# Minibinder mutants against a Sphingobacterium iron complex transport system substrate-binding protein

Target sequence: MEEFNFYTNLYKEKLQNAPHEAEYLDEEINILIHKLKFIPQEQRPTVLIVEQRSGFEPIYNDQLLDSVQIAGGSLLQEKFDNPSTLLIVQDNERLYGELSVLLEDDLLARTNAVLANQVYIIQKNDLGLNKEDFLEDVEICAEILQPKYFIYGHQGKDWVKFDLA

Starting minibinder: DVVFEATDAEELREEMEEYFEEVAELPDRASRRERLRAIIRELIEAFKKLPMTRKEALSFLSLFGRQYDRLLS

Co-folded model of the target and the binder:
């Protein structure tokens, strides 16, 4: 399977309209691909991404699929797939009042992600929804999923780890 | 500025309730939201410093949610 269909199409589009931006995008994305090239599959976290604004429904689209995979993870579609990492896209600060209910939900509370305290709040509320932010979305995911290899400075600004103890 | 000086969960609740009443005196939604943002940040930091159970921490988060609804509705 040729990977990264969304990224490839984005690159081609930018090459026609903004070649210097396309060159920058290509350079930055290939740094990630190269650094993560030899990481075994078992070191690639499985990721479920849910949104506050939709009542914590999963989000899944081609942009997120490529963003997560380039960042060294595997994107899941369904709540019952038992992710190793849970990303919660924040709409507003009411989220913190909703987390007590969410994390006591039998389905999510039993996931590896919740049991291992791998729960992250994404403060960039349009994660995966704006193609012009593709590189930023990849960088956010990479900091979370492969922190040994990547620091871009998004922590605290675009995401935080939610840890109660 | 939001600063919690509480040494236990009971004192933390009292300080939170005082801060929420101060938020209620702010004149507009934007200033209330900004103060609530500061409160939740400091609350999360307090969970790292104070002796409390996971259940107590979740109870504080529930309180924050109820006050968020009251103050920004």
């Amino acid at each position: 399977m040729e990977e990264f269909n969304f990224y490839t199409n984005l690159y081609k589009e930018k090459l026609q309209n903004a070649p210097h931006e396309a060159e920058y995008l290509d350079e930055e994305i290939n740094i990630l691909i190269h650094k993560l090239k030899f990481i075994p599959q078992e070191q690639r976290p499985t990721v479920l991404i849910v949104e506050q604004r939709s009542g914590f429904e999963p989000i899944y689209n081609d942009q997120l699929l490529d963003s997560v995979q380039i960042a060294g993870g595997s994107l899941l579609q369904e709540k019952f797939d038992n992710p190793s990492t849970l990303l919660i896209v924040q709409d507003n600060e009411r989220l913190y009042g909703e987390l007590s209910v969410l994390l006591e939900d039998d389905l999510l509370a039993r996931t590896n992600a919740v049991l291992a305290n791998q729960v992250y709040i994404i403060q960039k509320n349009d994660l995966g929804l704006n193609k012009e932010d593709f590189l930023e979305d990849v960088e956010i995911c990479a900091e979370i999923l492969q922190p040994k290899y990547f620091i871009y400075g998004h922590q605290g600004k675009d995401w935080v780890k939610f840890d109660l103890a | 500025d939001v600063v919690f000086e509480a040494t236990d969960a009971e004192e933390l609740r009292e300080e939170m309730e005082e801060y929420f009443e101060e938020v209620a005196e702010l004149p507009d939604r934007a200033s209330r939201r900004e103060r609530l943002r500061a409160i939740i940040r400091e609350l999360i930091e307090a969970f790292k410093k104070l002796p409390m159970t996971r259940k107590e921490a979740l109870s504080f988060l529930s309180l924050f949610g109820r006050q968020y609804d009251r103050l920004l509705s």

All structures and changes in binding described here were predicted by computation, not measured.

## Helices 2 and 3 along the target's Tyr96 and Ser100

The first mutant combined I44L, in binder helix 2, with S62N, in helix 3. Ile44 had rested against the target's Tyr96 and Phe162, and Ser62 had hydrogen-bonded to its Ser100. The pair was predicted to strengthen binding, and this mutant became the parent. Leu44 touched only Tyr96, while Asn62 kept the hydrogen bond. These contacts offered no clear explanation, and neither replacement could be credited alone.

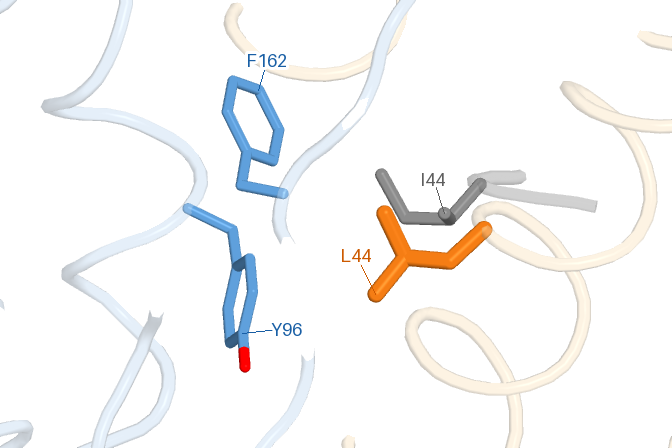
I44L beside the target's Tyr96 and Phe162, with the old side chain in gray, the new one in orange and target residues in blue. In every panel, a dashed line is a polar contact in that particular model; a bond that most other predictions lack is treated as absent in the text.

I40A shortened a helix 2 side chain that also lay against the target's Tyr96. The modelled interaction got much weaker, so Ile40 stayed. Alanine still reached the tyrosine, and the binder's Phe64 now touched it too, but a methyl group probably covered too little of the ring to stand in for isoleucine.

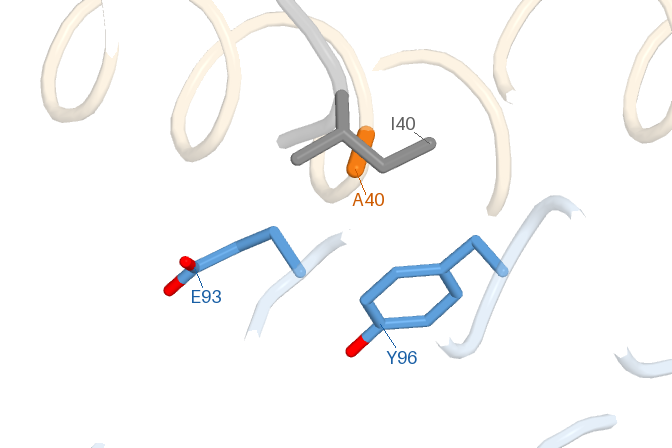
I40A with the target's Glu93 and Tyr96.

In helix 3, L58S put a small polar residue where leucine had touched the target's Ser100 and Leu164. This was predicted to be very damaging and was dropped. Ser58 stayed against Ser100 and hydrogen-bonded to the target's Glu104, but lost Leu164. Elsewhere, the binder's Phe47 and Lys48 gained contacts near the target's C-terminus, while Ala57 and Phe64 lost theirs. The gains apparently could not make up for the missing nonpolar bulk.

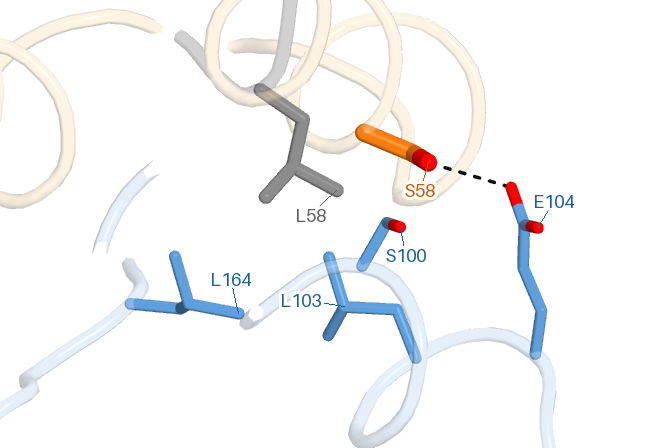
L58S among the target's Ser100, Leu103, Glu104 and Leu164.

## The edge near the target's Asp163

K48Q replaced a helix 2 lysine that had no stable contact with the target in the parent. Predicted binding was essentially unchanged, and the parent was kept. Gln48 formed a hydrogen bond to the backbone of the target's Asp163. Such a bond at the rim may be worth little, since water can satisfy the same groups.

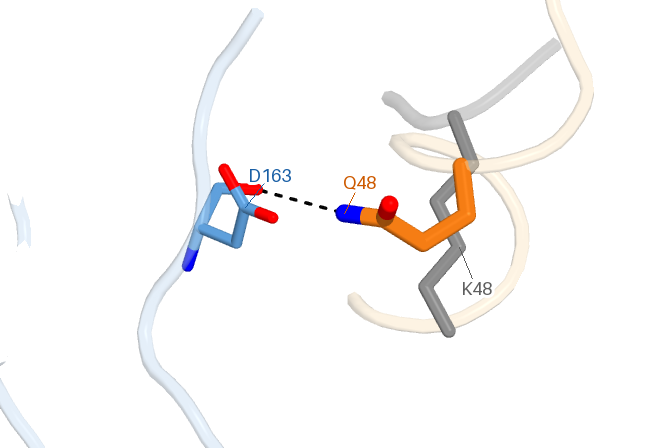
K48Q next to the target's Asp163.

## Around the target's Glu93 to Tyr96

The binder's Leu61, in helix 3, sat against the target's Tyr96 and Phe162 before the replacement L61V. The mutant was a far poorer predicted binder and was discarded. Val61 touched the same rings, so the identity of its partners did not explain the drop. Valine is shorter and less comfortable in a helix, and it may have filled the space less snugly.

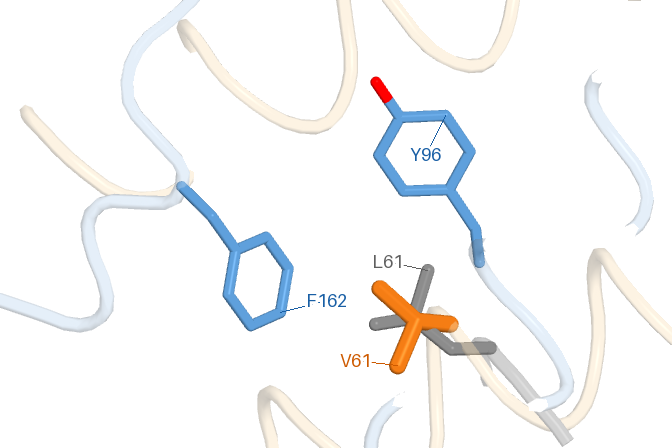
L61V with the target's Tyr96 and Phe162.

Further along helix 3, Y68S removed a ring that had lain against the target's Glu93 and Arg94. It was predicted to weaken binding, and Tyr68 was retained. Ser68 touched only Glu93, and the binder shifted. Its Arg37 gave up a salt bridge to Glu93 for contacts with the target's Gln123 and Lys157, Leu44 left Tyr96, and Asn62 lost its bond to Ser100. The tyrosine therefore seemed to help hold the whole binder in register.

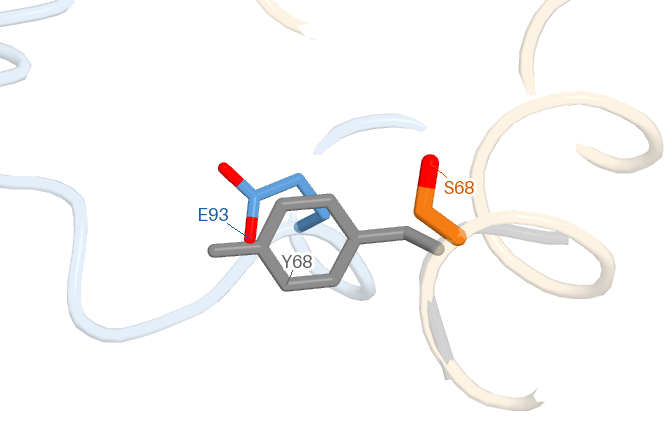
Y68S near the target's Glu93, with the old binder superimposed on the new pose.

G65I added a branched side chain in helix 3, where glycine had made a backbone hydrogen bond to the target's Arg94. Predicted binding fell sharply, and the replacement was rejected. The mutant could not be placed on the target reliably. Glycine lets a helix approach another surface very closely, and there was probably no room for isoleucine.

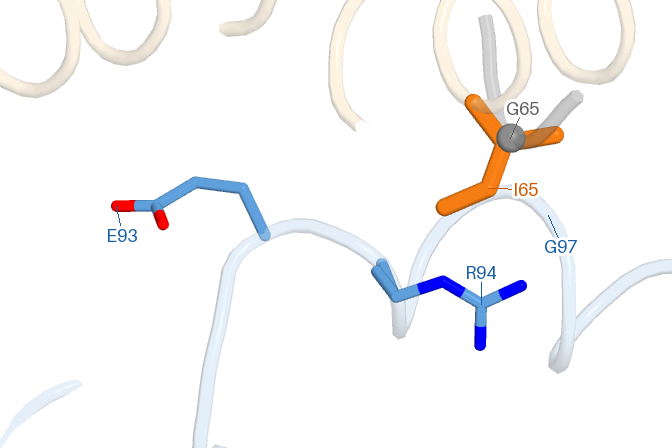
G65I with the target's Glu93, Arg94 and Gly97.

I40R exchanged the binder isoleucine against the target's Tyr96 for a long, positively charged residue. This was predicted to weaken binding greatly, leaving the parent in place. No trustworthy complex emerged. Although the target's Glu93 was nearby, a charged group likely suited this nonpolar contact poorly.

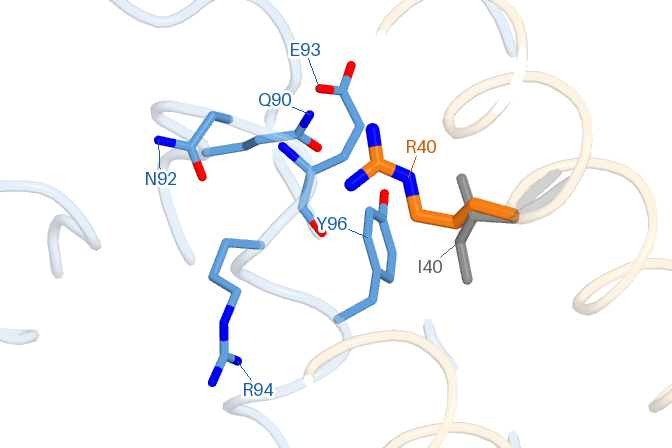
I40R superimposed on the parent's pose, near the target's Asn92, Glu93, Arg94 and Tyr96.

With G65E, an acidic residue took the place of the binder glycine bonded to the target's Arg94. The modelled interaction again became far weaker, and glycine stayed. The binding mode was too uncertain to show any pairing with the arginine. Since a hydrophobic and a charged side chain had both fared badly, lack of space was the simplest explanation.

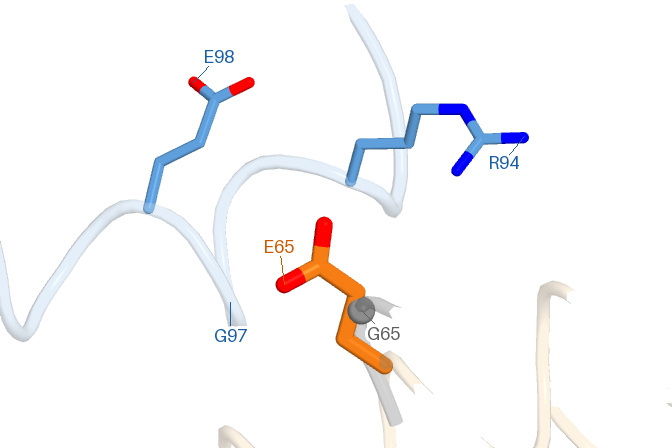
G65E with the target's Arg94, Gly97 and Glu98.

R33K kept the positive charge of a helix 2 arginine that formed a salt bridge with the target's Glu93. It was predicted to be tolerated, with no real change, and was not adopted. Lys33 only grazed the glutamate. This bridge thus looked dispensable, perhaps because the binder's Arg37 also paired with Glu93.

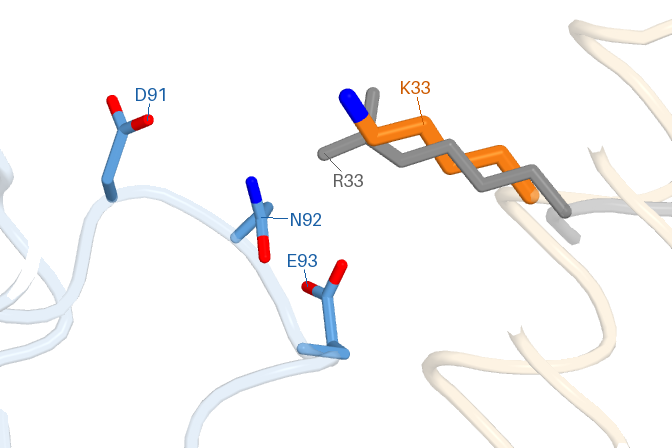
R33K near the target's Asp91, Asn92 and Glu93.

## The nonpolar contacts from the target's Tyr96 to Leu164

L58K introduced a positive charge at the binder leucine that touched the target's Ser100 and Leu164. The result was a much poorer predicted binder, which was set aside. Lys58 lay against Ser100 and made a salt bridge with the target's Glu104, but no longer reached Leu164. As with serine, a polar link to Glu104 seemed a bad trade for hydrophobic contact.

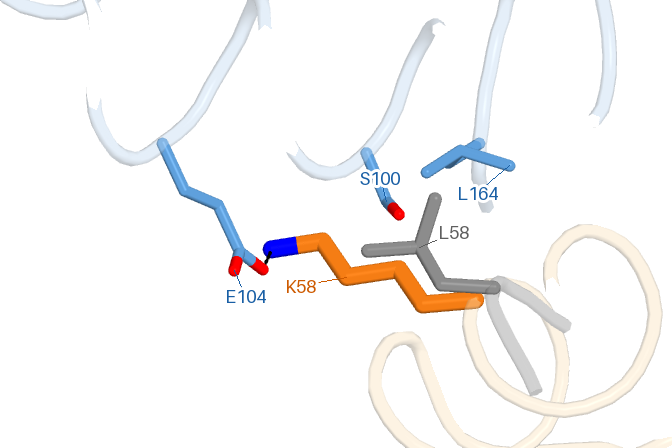
L58K with the target's Ser100, Glu104 and Leu164.

I40F and F47I were made together in helix 2, where Ile40 had contacted the target's Tyr96 and Phe47 its Leu164. The combination was predicted to be severely damaging, and neither was kept. The model gave no dependable placement for the binder. A ring at position 40 may have crowded the tyrosine, or the smaller Ile47 may have left a gap, but the two effects could not be separated.

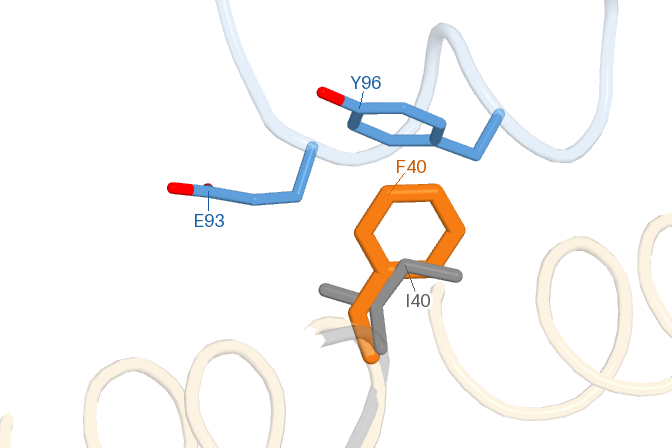
I40F superimposed on the parent's pose, beside the target's Glu93 and Tyr96.

L58F placed an aromatic ring where the binder's leucine met the target's Ser100 and Leu164. The modelled interaction got stronger, and this mutant became the new parent. Phe58 kept both partners and also reached the target's Leu99, Leu103 and Phe162. Together with the serine and lysine results, this suggested a hydrophobic hollow that leucine had only partly filled.

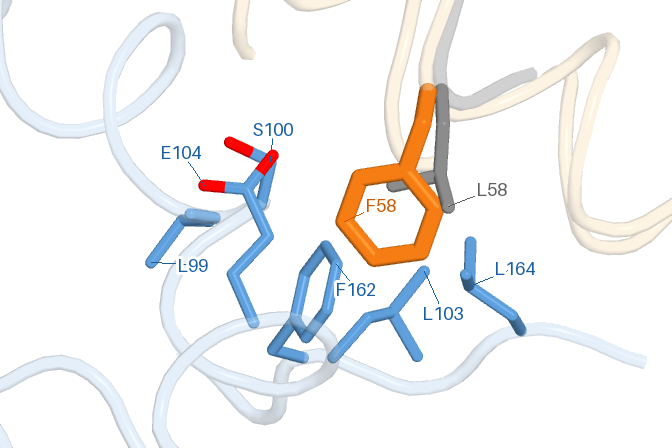
L58F among the target's Leu99, Ser100, Leu103, Glu104, Phe162 and Leu164.

## Helix 3 and the target's Glu93 and Arg94

F64A removed a helix 3 ring that, in the new parent, lay against the target's Glu93 and Tyr96. Binding was predicted to weaken substantially, so Phe64 remained. Ala64 made no lasting contact. The binder's Leu36 and Ile40 picked up Glu93, Leu44 moved from Tyr96 to the target's Val160, and both Gly65 and Asp69 lost contacts with Arg94. The ring probably propped up its neighbors as well as covering target surface itself.

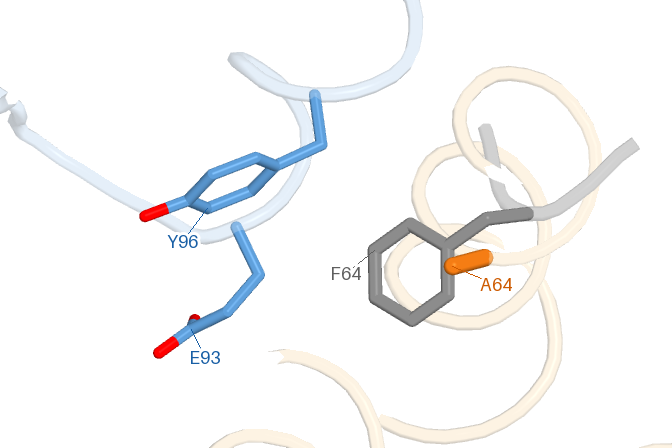
F64A with the target's Glu93 and Tyr96.

R33A and D69S together removed two binder charges. Arg33 had formed a salt bridge with the target's Glu93, while Asp69, in helix 3, had rested against the target's Arg94 and paired with its charge. This mutant was a far poorer predicted binder and was not carried forward. Ala33 made no stable contact, and Ser69 offered Arg94 only a hydrogen bond. The bridge from the binder's Arg37 to Glu93 and the backbone bond from Gly65 to Arg94 also disappeared. The combined loss of polar links was the likely cause, though neither replacement was tested alone.

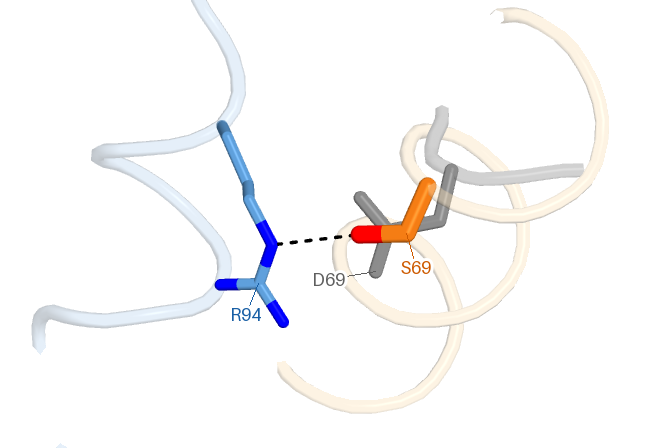
D69S beside the target's Arg94.

## Helix 3 around position 59

S59P changed a binder serine, next to Phe58, that had no regular contact with the target. It was predicted to be advantageous and was kept. Pro59 made no stable contact either, but the binder's Arg54 gained hydrogen bonds to the backbone of the target's Val114 and Leu164, and came against Phe162. Meanwhile, Ala57 and Phe58 lost touch with Leu164, and Arg33 lost its salt bridge. Proline usually disrupts helices, but here it may have bent helix 3 enough to seat Arg54 more favorably.

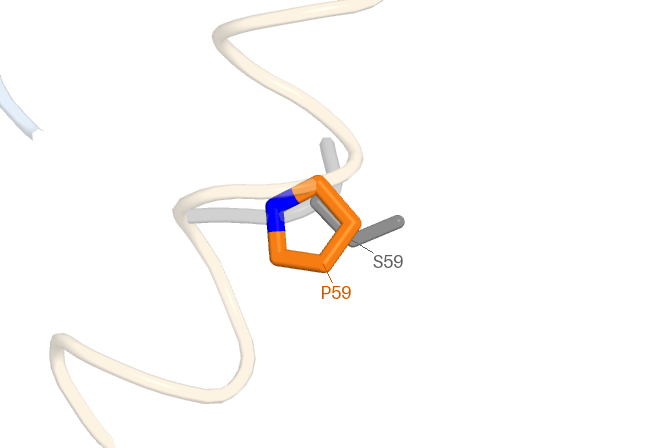
S59P, with no target residue close enough to be drawn.

## What the predictions favored on this target

The best design carried I44L, L58F, S59P and S62N. It was a far better predicted binder than the start, and its interface was modelled with confidence.

Final sequence: DVVFEATDAEELREEMEEYFEEVAELPDRASRRERLRAIIRELLEAFKKLPMTRKEAFPFLNLFGRQYDRLLS

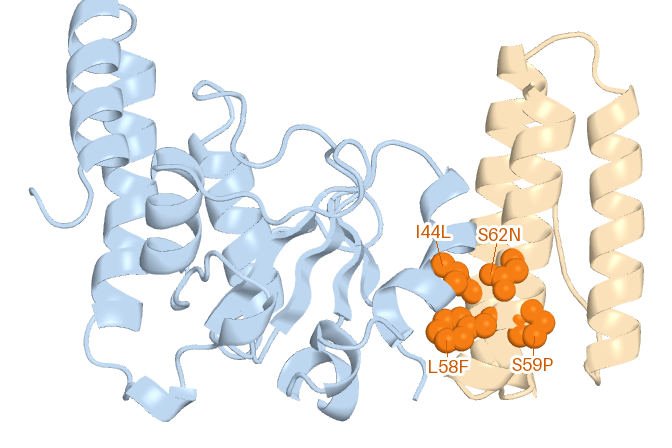
The final complex, with the target in pale blue, the binder in pale orange and side chains that differ from the start as orange spheres.

The predictions favored well-fitted nonpolar side chains over the target's Tyr96 and Phe162. The binder's Ile40, Leu44 and Leu61 covered this area, with Phe47 against the target's Leu164. Position 58 did best with a large aromatic residue reaching toward the target's Leu99 and Leu103.

Near the target's Glu93 and Arg94, the models preferred rings at binder positions 64 and 68 and glycine at 65. Complementary charges accompanied them, with the binder's Arg37 pairing with Glu93 and Asp69 with Arg94, although neither was tested in isolation. The binder's Asn62 hydrogen-bonded to Ser100, and with proline at 59, Arg54 bonded to the target's Asn117 and nearby backbone. Positions 33 and 48 tolerated lysine and glutamine, respectively.

The changes to avoid, according to the predictions, were smaller side chains at binder positions 40, 58, 61, 64 and 68, charges at 40 or 58, added bulk at 65, and removing the charges at 33 and 69 together. New hydrogen bonds or salt bridges did not compensate for lost hydrophobic packing.